Client: What is the target, and where is its site?

Consultant: It is a PIN domain-containing protein from a Flavobacteriales bacterium. The site spans helices and loops, mixing charged and hydrophobic side chains.

Client: The target sequence is: MKLLLDTHVLLWFQAGDQALPKAAEQAIRSEANEAFVSMVSFWEIGLKHSIGKLPLRKPLDVFLSTITEAAFQILPLDIPHIVASSALPLHHRDPFDRMLIGQAKHEGMHLITVDAQFRAYDVPLIGL

My starting antibody Fv is: VH: QVQLQQSGPGLVKPSGTLSLTCAVSGALLDLSQYLSWVRQSPGRGLEWIGGIQLNGETAYSPSLKSRVTMSVDQPKNQFSLHLTSVTAADTAVYYCARSEKSEDYWGQGTLVTVSS VL: DIQLTQSPSSLSVSVGDRVTITCRASQAIKYNLAWYQQKPGKAPKLLLYAADVLQSGVPSRFSGSGSGTDFTLTISSLQPEDFATYYCQHSAMESFFGGGTKVEIK

Here is the predicted structure of the unmutated complex.
Amino acid sequence: MKLLLDTHVLLWFQAGDQALPKAAEQAIRSEANEAFVSMVSFWEIGLKHSIGKLPLRKPLDVFLSTITEAAFQILPLDIPHIVASSALPLHHRDPFDRMLIGQAKHEGMHLITVDAQFRAYDVPLIGL
Amino acid sequence: QVQLQQSGPGLVKPSGTLSLTCAVSGALLDLSQYLSWVRQSPGRGLEWIGGIQLNGETAYSPSLKSRVTMSVDQPKNQFSLHLTSVTAADTAVYYCARSEKSEDYWGQGTLVTVSS
Amino acid sequence: DIQLTQSPSSLSVSVGDRVTITCRASQAIKYNLAWYQQKPGKAPKLLLYAADVLQSGVPSRFSGSGSGTDFTLTISSLQPEDFATYYCQHSAMESFFGGGTKVEIK
């Protein structure tokens, strides 16, 4: 399966945080799956860090480089992802989440998330 | 800790403009947040007035949309409500609110009375 | 636009009772439903979001269910501090409220 991590799942996975459900962690680690991290998540981390909402123990550039050196595939943001996101119903207000949903729909991916609000969209979910 | 502080006049003359401001402390406004105004007439239920996000998306209650405007002043970390052509029916407690996923913060409320 | 109809509009209950409040949407809204508690003179307080997810710090006696058009808030064993008015809300860009349910402890 192709898996797309939401930003919180990515942060928990990198930190080894117990908040990440074991089923989600096992799905990410499984060799049967391809785990993707979106550039949208990098943008969200950078933005939230710059405004003090996301403290990091390392400089931002070091933290993001650590993610790119892990066994994730990096999903760039393309025009079709933006088009898919703009066509979504307005069930969910968070623009970063809407972009991830658009990417997952376009790319045929499962979203790894614990956020129950994602249930409003026609995207397969893991972590609920 | 995030707090919402409301300010603005509590008395407005009929046909005038109701103007309220909500100042956010403890966090900067960003794209992830839904900023809204809600009112409650004496002895009645909650009425959503409108909502706005920093990306420019807005929605207003259909019954009020011809009279209502909301705006964000990002440098001041504030957002505002303007309601024109007010009548006694607009007398209510007005609340501002800030929502981000599961986070939900409200101001303490401002009683605005429309009276001569 | 979406209309939310709450029932009952009020109820009188005893401590320890199981309380059920319903909210019906005029159109399917999937899981985009929140529940708020409001005590006199206070701002509303979020209890549940996404139909059935308990807000942090809210007691486990509160629970929610439903999807689509029919939603329920349940208080499994009413406590004296649960006297309040309860509102459902369509939690989308248009954030309409239900009419409210006043819960009186007697």
């Amino acid at each position: 399966m192709k898996l797309l991590l939401d930003t919180h799942v990515l942060l928990w996975f990198q930190a080894g945080d117990q908040a990440l459900p074991k089923a989600a962690e096992q799905a990410i680690r499984s060799e049967a799956n391809e785990a993707f991290v979106s550039m949208v998540s990098f943008w969200e981390i950078g933005l939230k860090h710059s405004i003090g909402k996301l403290p990091l123990r390392k400089p931002l550039d070091v933290f993001l480089s650590t993610i790119t050196e892990a066994a994730f595939q990096i999903l760039p943001l393309d025009i079709p992802h933006i088009v898919a996101s703009s066509a979504l119903p307005l069930h969910h207000r968070d623009p970063f989440d809407r972009m991830l949903i658009g990417q997952a729909k376009h790319e045929g991916m499962h979203l790894i998330t614990v956020d129950a609000q994602f249930r409003a969209y026609d995207v397969p979910l893991i972590g609920l | 800790q995030v707090q919402l502080q409301q300010s603005g006049p509590g008395l407005v003359k009929p046909s005038g403009t109701l103007s309220l401001t909500c100042a956010v402390s403890g966090a900067l406004l960003d794209l992830s947040q839904y900023l809204s105004w809600v009112r409650q007439s004496p002895g009645r239920g909650l009425e959503w007035i409108g909502g706005i996000q920093l990306n420019g998306e807005t929605a207003y209650s259909p019954s009020l949309k011809s009279r209502v405007t909301m705006s964000v002043d990002q440098p001041k970390n504030q957002f505002s409500l303007h309601l024109t052509s007010v009548t006694a029916a607009d007398t209510a407690v007005y609340y501002c609110a800030r929502s981000e996923k599961s986070e939900d913060y409200w101001g303490q409320g401002t009683l605005v009375t429309v009276s001569s | 636009d979406i209309q939310l109809t709450q029932s009952p509009s009020s109820l009188s209950v005893s401590v320890g009772d199981r309380v059920t409040i319903t909210c019906r949407a005029s159109q399917a809204i999937k899981y985009n439903l929140a529940w708020y508690q409001q005590k006199p003179g206070k701002a509303p307080k979020l209890l549940l979001y996404a139909a059935d997810v308990l807000q942090s710090g809210v007691p486990s006696r509160f629970s929610g269910s439903g999807s689509g058009t029919d939603f329920t808030l349940t208080i499994s064993s009413l406590q004296p501090e649960d006297f309040a008015t309860y509102y459902c809300q369509h939690s989308a860009m248009e954030s309409f409220f239900g009419g409210g349910t006043k819960v009186e402890i007697k």

Consultant: Numbering runs sequentially along each chain. Binder residues carry VH or VL; all others are the target's. Every structure and change in binding here is computed, not measured. Each variant is compared with the incumbent, the best design so far.

Client: Does editing VL Asn32 to Leu and VL Ala92 to Tyr reduce predicted affinity?

Consultant: Yes, greatly. In the incumbent, VL Asn32 in CDR-L1 hydrogen-bonds to His91, and the backbone of VL Ala92 in CDR-L3 bonds to Arg93. The variant has no reliable placement. Lost polarity or added bulk could be responsible.

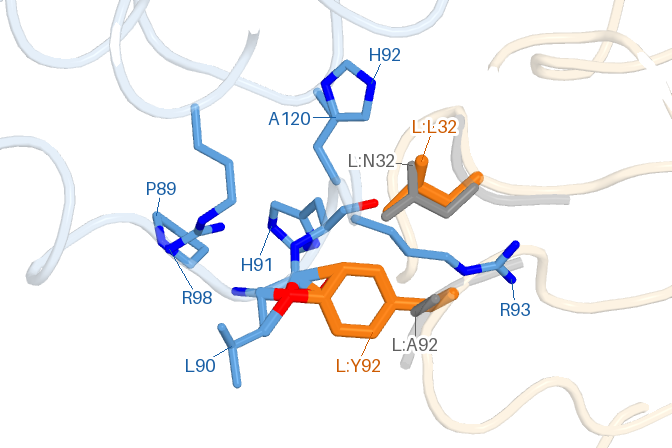
VL Asn32 to Leu and VL Ala92 to Tyr near His91 and Arg93, with old side chains gray, new ones orange and target residues blue. Each close-up shows one of several predicted models, with close polar atoms joined by dashes; only those that persist from model to model count as bonds in the text.

Client: I'd welcome your opinion on whether VH Gln53 to Glu with VL Ala50 to Thr pushes affinity up or down.

Consultant: Far down, by prediction, leaving the binding mode uncertain. VH Gln53 in CDR-H2 hydrogen-bonds to the Arg93 backbone, while VL Ala50 in CDR-L2 nestles against Ala116 and Gln117. Glutamate lacks the amide's donor and threonine is bulkier; either might matter.

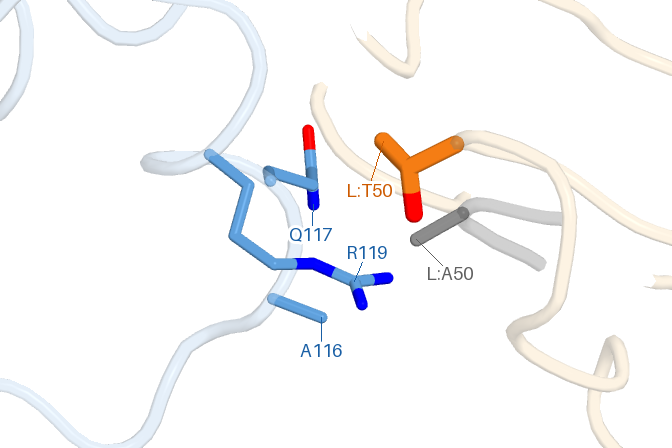
VL Ala50 to Thr beside Ala116, Gln117 and Arg119.

Client: After VL Ser95 to Asp, does the binder bind more or less avidly?

Consultant: Much less avidly, the prediction says. This CDR-L3 serine hydrogen-bonds to Arg93. Aspartate might seem a natural partner for arginine, yet no dependable complex emerges, and the contacts don't explain why.

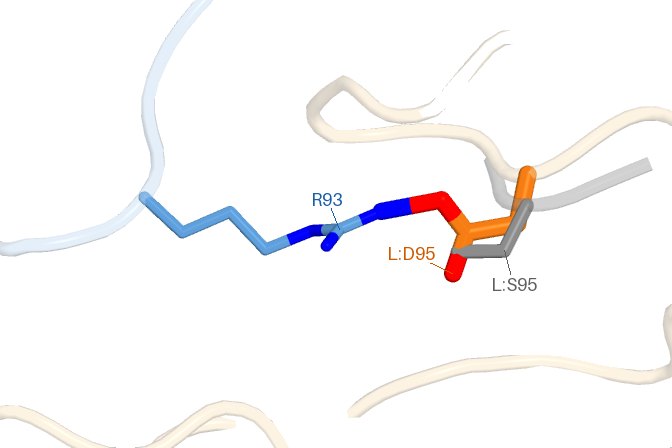
VL Ser95 to Asp beside Arg93.

Client: Any binding penalty from VH Leu31 to Val with VH Tyr34 to Glu?

Consultant: Yes, a predicted penalty, and an unsettled pose. In CDR-H1, the leucine rests against Trp43 and Phe96, and the tyrosine against Arg93. Both edits remove hydrophobic surface, which may loosen the fit.

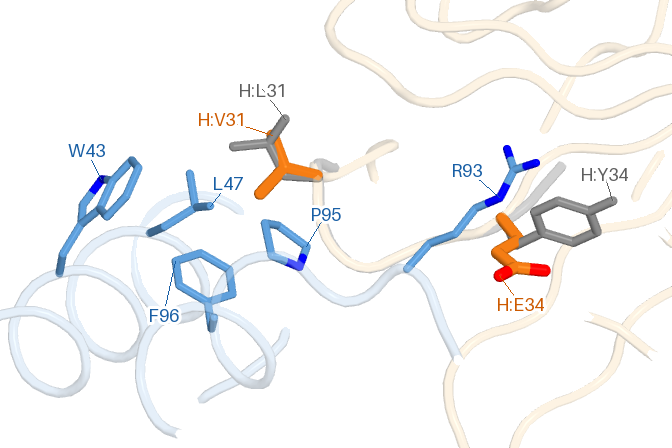
VH Leu31 to Val and VH Tyr34 to Glu near Trp43, Arg93 and Phe96.

Client: Is binding diminished in the VH Gln33 to Asp variant?

Consultant: No; predicted binding is enhanced, and this becomes the incumbent. The CDR-H1 glutamine only grazes Lys53, whereas aspartate forms a salt bridge with it, probably explaining the gain. The VH Leu28 backbone also bonds to Lys53, and VH Ser32 to Asp94.

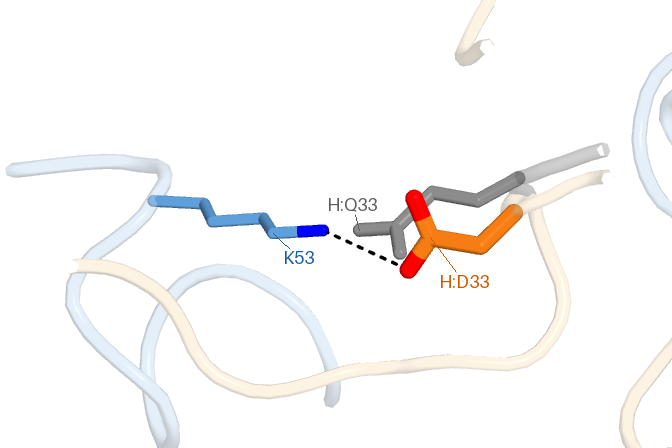
VH Gln33 to Asp beside Lys53.

Client: Does VH Gln53 to Leu with VL Lys30 to Gly render the binder less effective?

Consultant: Yes, far less effective in the model, with no trustworthy pose. Leucine cannot keep the glutamine's hydrogen bond to the Arg93 backbone. Glycine removes a CDR-L1 side chain that touches Ala120 and pairs with Asp122. Their effects can't be separated.

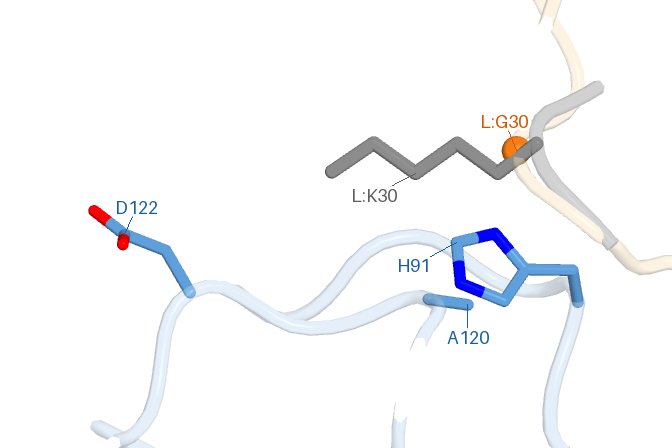
VL Lys30 to Gly near His91, Ala120 and Asp122.

Client: Does VL Asn32 to Glu reduce affinity?

Consultant: No, predicted affinity stays about the same, and so the incumbent remains. Glutamate still touches and hydrogen-bonds to His91, though the bond to its backbone goes, as does VL Lys30's salt bridge with Asp122.

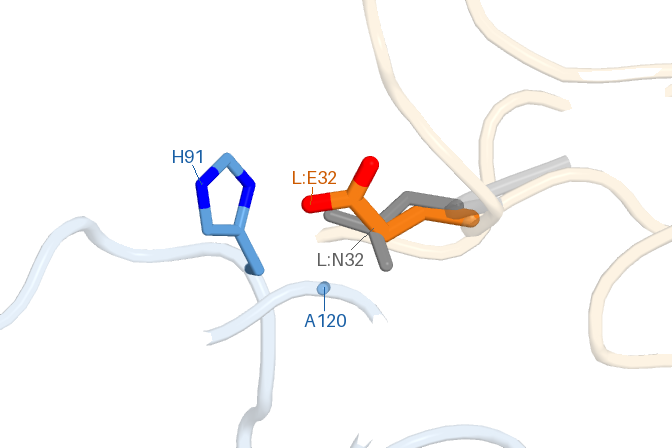
VL Asn32 to Glu near His91 and Ala120.

Client: Does VH Ser32 to Pro push affinity up or down?

Consultant: Sharply down, as computed, with no clear placement. The serine hydrogen-bonds to Lys48 and Asp94. Proline has no hydroxyl and restricts the backbone, so it may also distort CDR-H1.

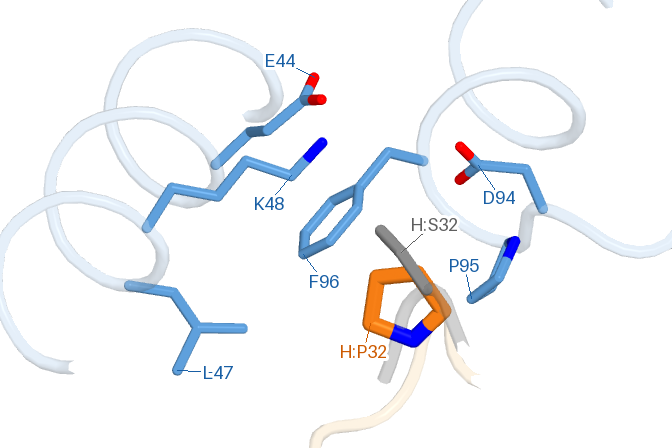
VH Ser32 to Pro near Lys48, Asp94 and Phe96.

Client: After VL Asn32 to Tyr, is binding more or less avid?

Consultant: Far less avid in the prediction, and the pose is unresolved. Asparagine and glutamate both hydrogen-bond to His91 from here, so I infer that a modest polar group fits where a large ring does not.

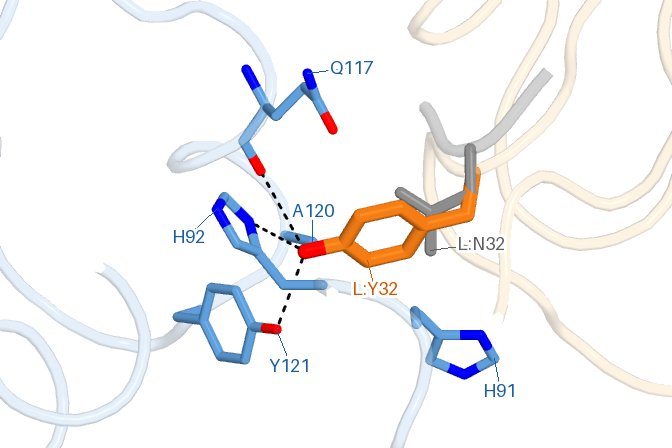
VL Asn32 to Tyr near His91, Gln117 and Ala120.

Client: Any penalty from VH Ser102 to His?

Consultant: None; it's a predicted bonus, giving a new incumbent. This CDR-H3 serine makes no lasting contact. Histidine hydrogen-bonds to Asp115 and lies against it and Gln117, so extra reach probably helps, although VL Asn32 loses its bond to the His91 backbone.

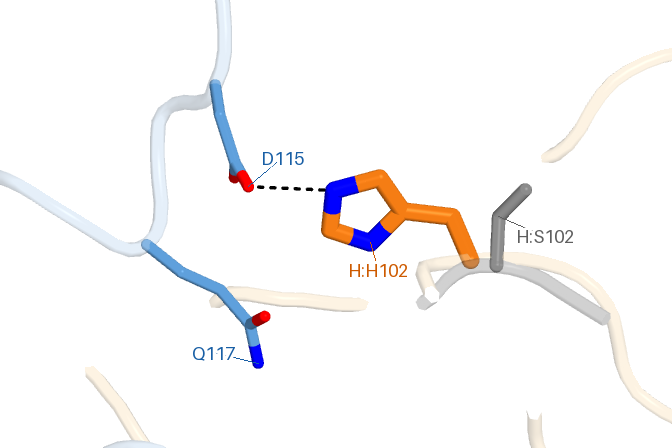
VH Ser102 to His beside Asp115 and Gln117.

Client: Is binding diminished with VL Asn32 to Glu and VL Ala92 to Ser?

Consultant: No; modelled binding is enhanced, and both edits carry forward. Glutamate keeps the His91 contacts. Serine retains the backbone bond to Arg93 and adds a hydrogen bond to the Leu90 backbone. Glutamate alone was neutral earlier, which hints at serine, but the incumbent has changed since.

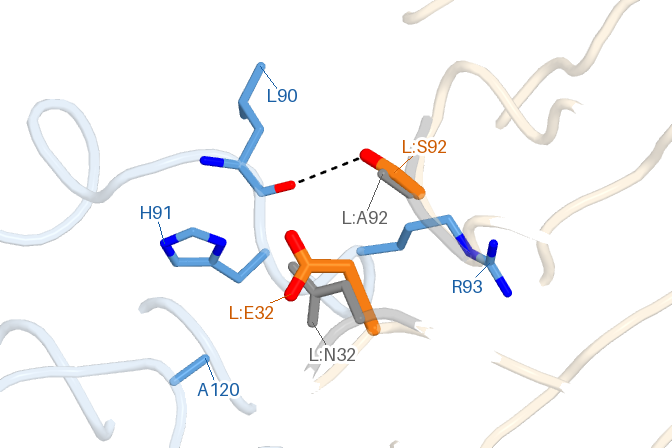
VL Asn32 to Glu and VL Ala92 to Ser near Leu90, His91 and Arg93.

Client: Does VH Asp30 to Ser with VL Asp52 to Leu render the binder less effective?

Consultant: Yes, predicted binding is much weaker, with no credible pose. VH Asp30 in CDR-H1 forms a salt bridge with Lys53, and VL Asp52 in CDR-L2 with Arg119. Neutral replacements can sustain neither, a plausible cause.

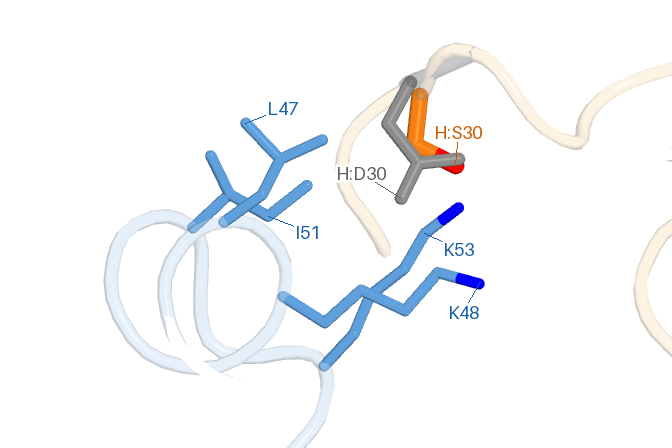
VH Asp30 to Ser near Lys48, Ile51 and Lys53, with the variant laid onto the earlier design's pose.

Client: Does VL Ala50 to Lys reduce affinity?

Consultant: Yes, predicted affinity drops steeply, and the placement becomes doubtful. Alanine sits against Ala116 and Gln117, its backbone bonded to Arg119. Lysine probably crowds this spot, as threonine may have, and brings positive charge near the arginine.

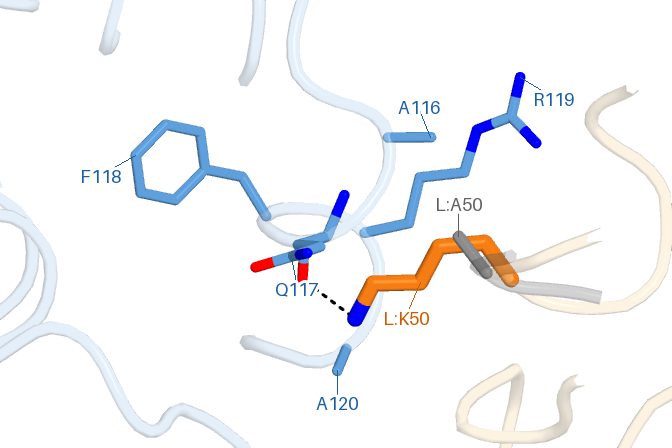
VL Ala50 to Lys near Ala116, Gln117 and Arg119.

Client: What's your opinion of VH Asp30 to Val: up or down?

Consultant: Far down, the model suggests, without a settled complex. Aspartate touches Ile51 and pairs with Lys53. Valine might suit the isoleucine but, like serine, offers the lysine no charge, so the acid seems important.

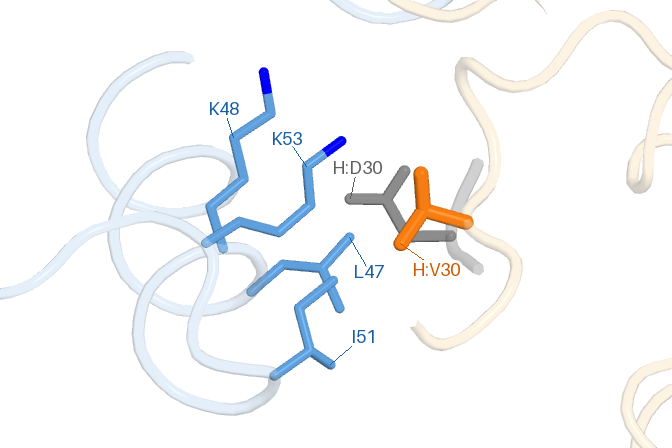
VH Asp30 to Val near Lys48, Ile51 and Lys53.

Client: After VH Arg98 to Asn and VL Asp52 to Asn, is binding more or less avid?

Consultant: Much less avid, by prediction. At the base of CDR-H3, asparagine removes a positive charge near Lys53 but makes no stable contact. In VL, the Arg119 salt bridge becomes a hydrogen bond, and VH Glu100 also loses its bridge to Lys48. These losses may outweigh any relief from repulsion.

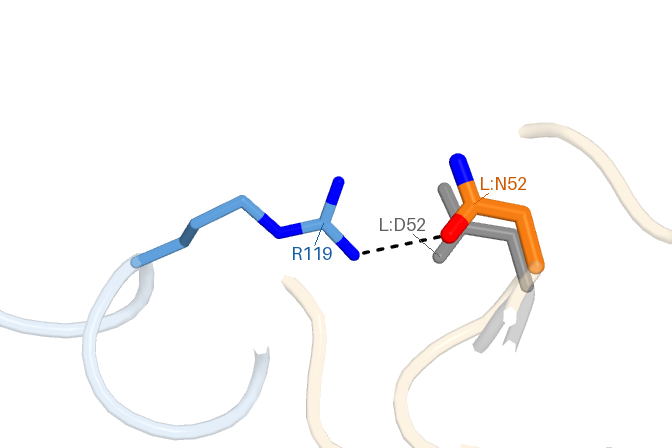
VL Asp52 to Asn beside Arg119.

Client: Any penalty from VH Leu28 to Gly with VL Val53 to Ala?

Consultant: None; a bonus is predicted, and both edits are kept. In CDR-H1, leucine leans on Ile51 and bonds through its backbone to Lys53; glycine instead bonds backbone to backbone with Ile51. VH Asp30 gains a bridge to Lys48, though VL Ser92 loses its Leu90 bond. In CDR-L2, valine and alanine alike just brush Ala116. CDR-H1 may be settling better, but neither edit is isolated.

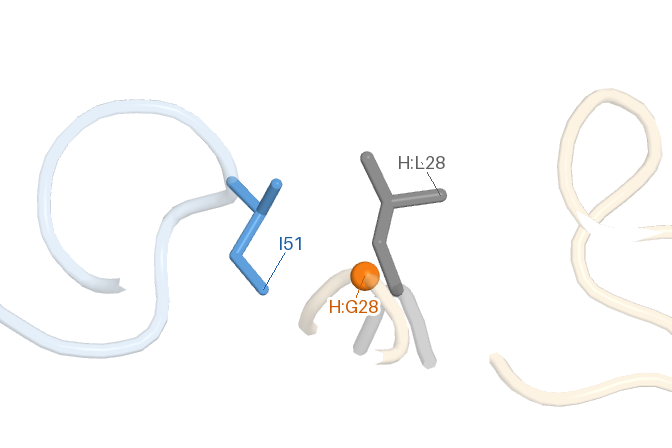
VH Leu28 to Gly beside Ile51.

Client: Which design is best overall?

Consultant: That last variant, predicted to bind far better than the start, with a confidently modelled interface. It carries VH Gly28, Asp33 and His102, plus VL Glu32, Ser92 and Ala53: VH: QVQLQQSGPGLVKPSGTLSLTCAVSGAGLDLSDYLSWVRQSPGRGLEWIGGIQLNGETAYSPSLKSRVTMSVDQPKNQFSLHLTSVTAADTAVYYCARSEKHEDYWGQGTLVTVSS VL: DIQLTQSPSSLSVSVGDRVTITCRASQAIKYELAWYQQKPGKAPKLLLYAADALQSGVPSRFSGSGSGTDFTLTISSLQPEDFATYYCQHSSMESFFGGGTKVEIK

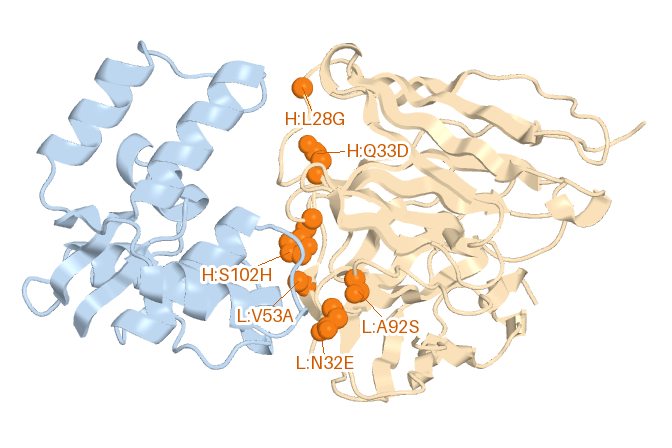
The final complex, target pale blue and binder pale orange, with side chains that differ from the start as orange spheres.

Client: So what does this target want?

Consultant: The predictions favor acids facing its basic residues: VH Asp30, Asp33 and Glu100 around Lys48 and Lys53, and VL Asp52 at Arg119. Conversely, VH Lys101 meets Glu44, Asp94 and Asp97. VH Leu31 covers Trp43, Pro95 and Phe96, while VH Tyr34 and Gln53 engage Arg93, though those three were only edited in pairs.

They also favor hydrogen bonders at VH 32, VH 102 and VL 32, and small side chains at VL 50, VL 92 and perhaps VH 28. Avoid proline at VH 32, a large ring at VL 32, lysine at VL 50, and neutralizing the acids. Nor is opposite charge enough, as aspartate at VL 95 suggests.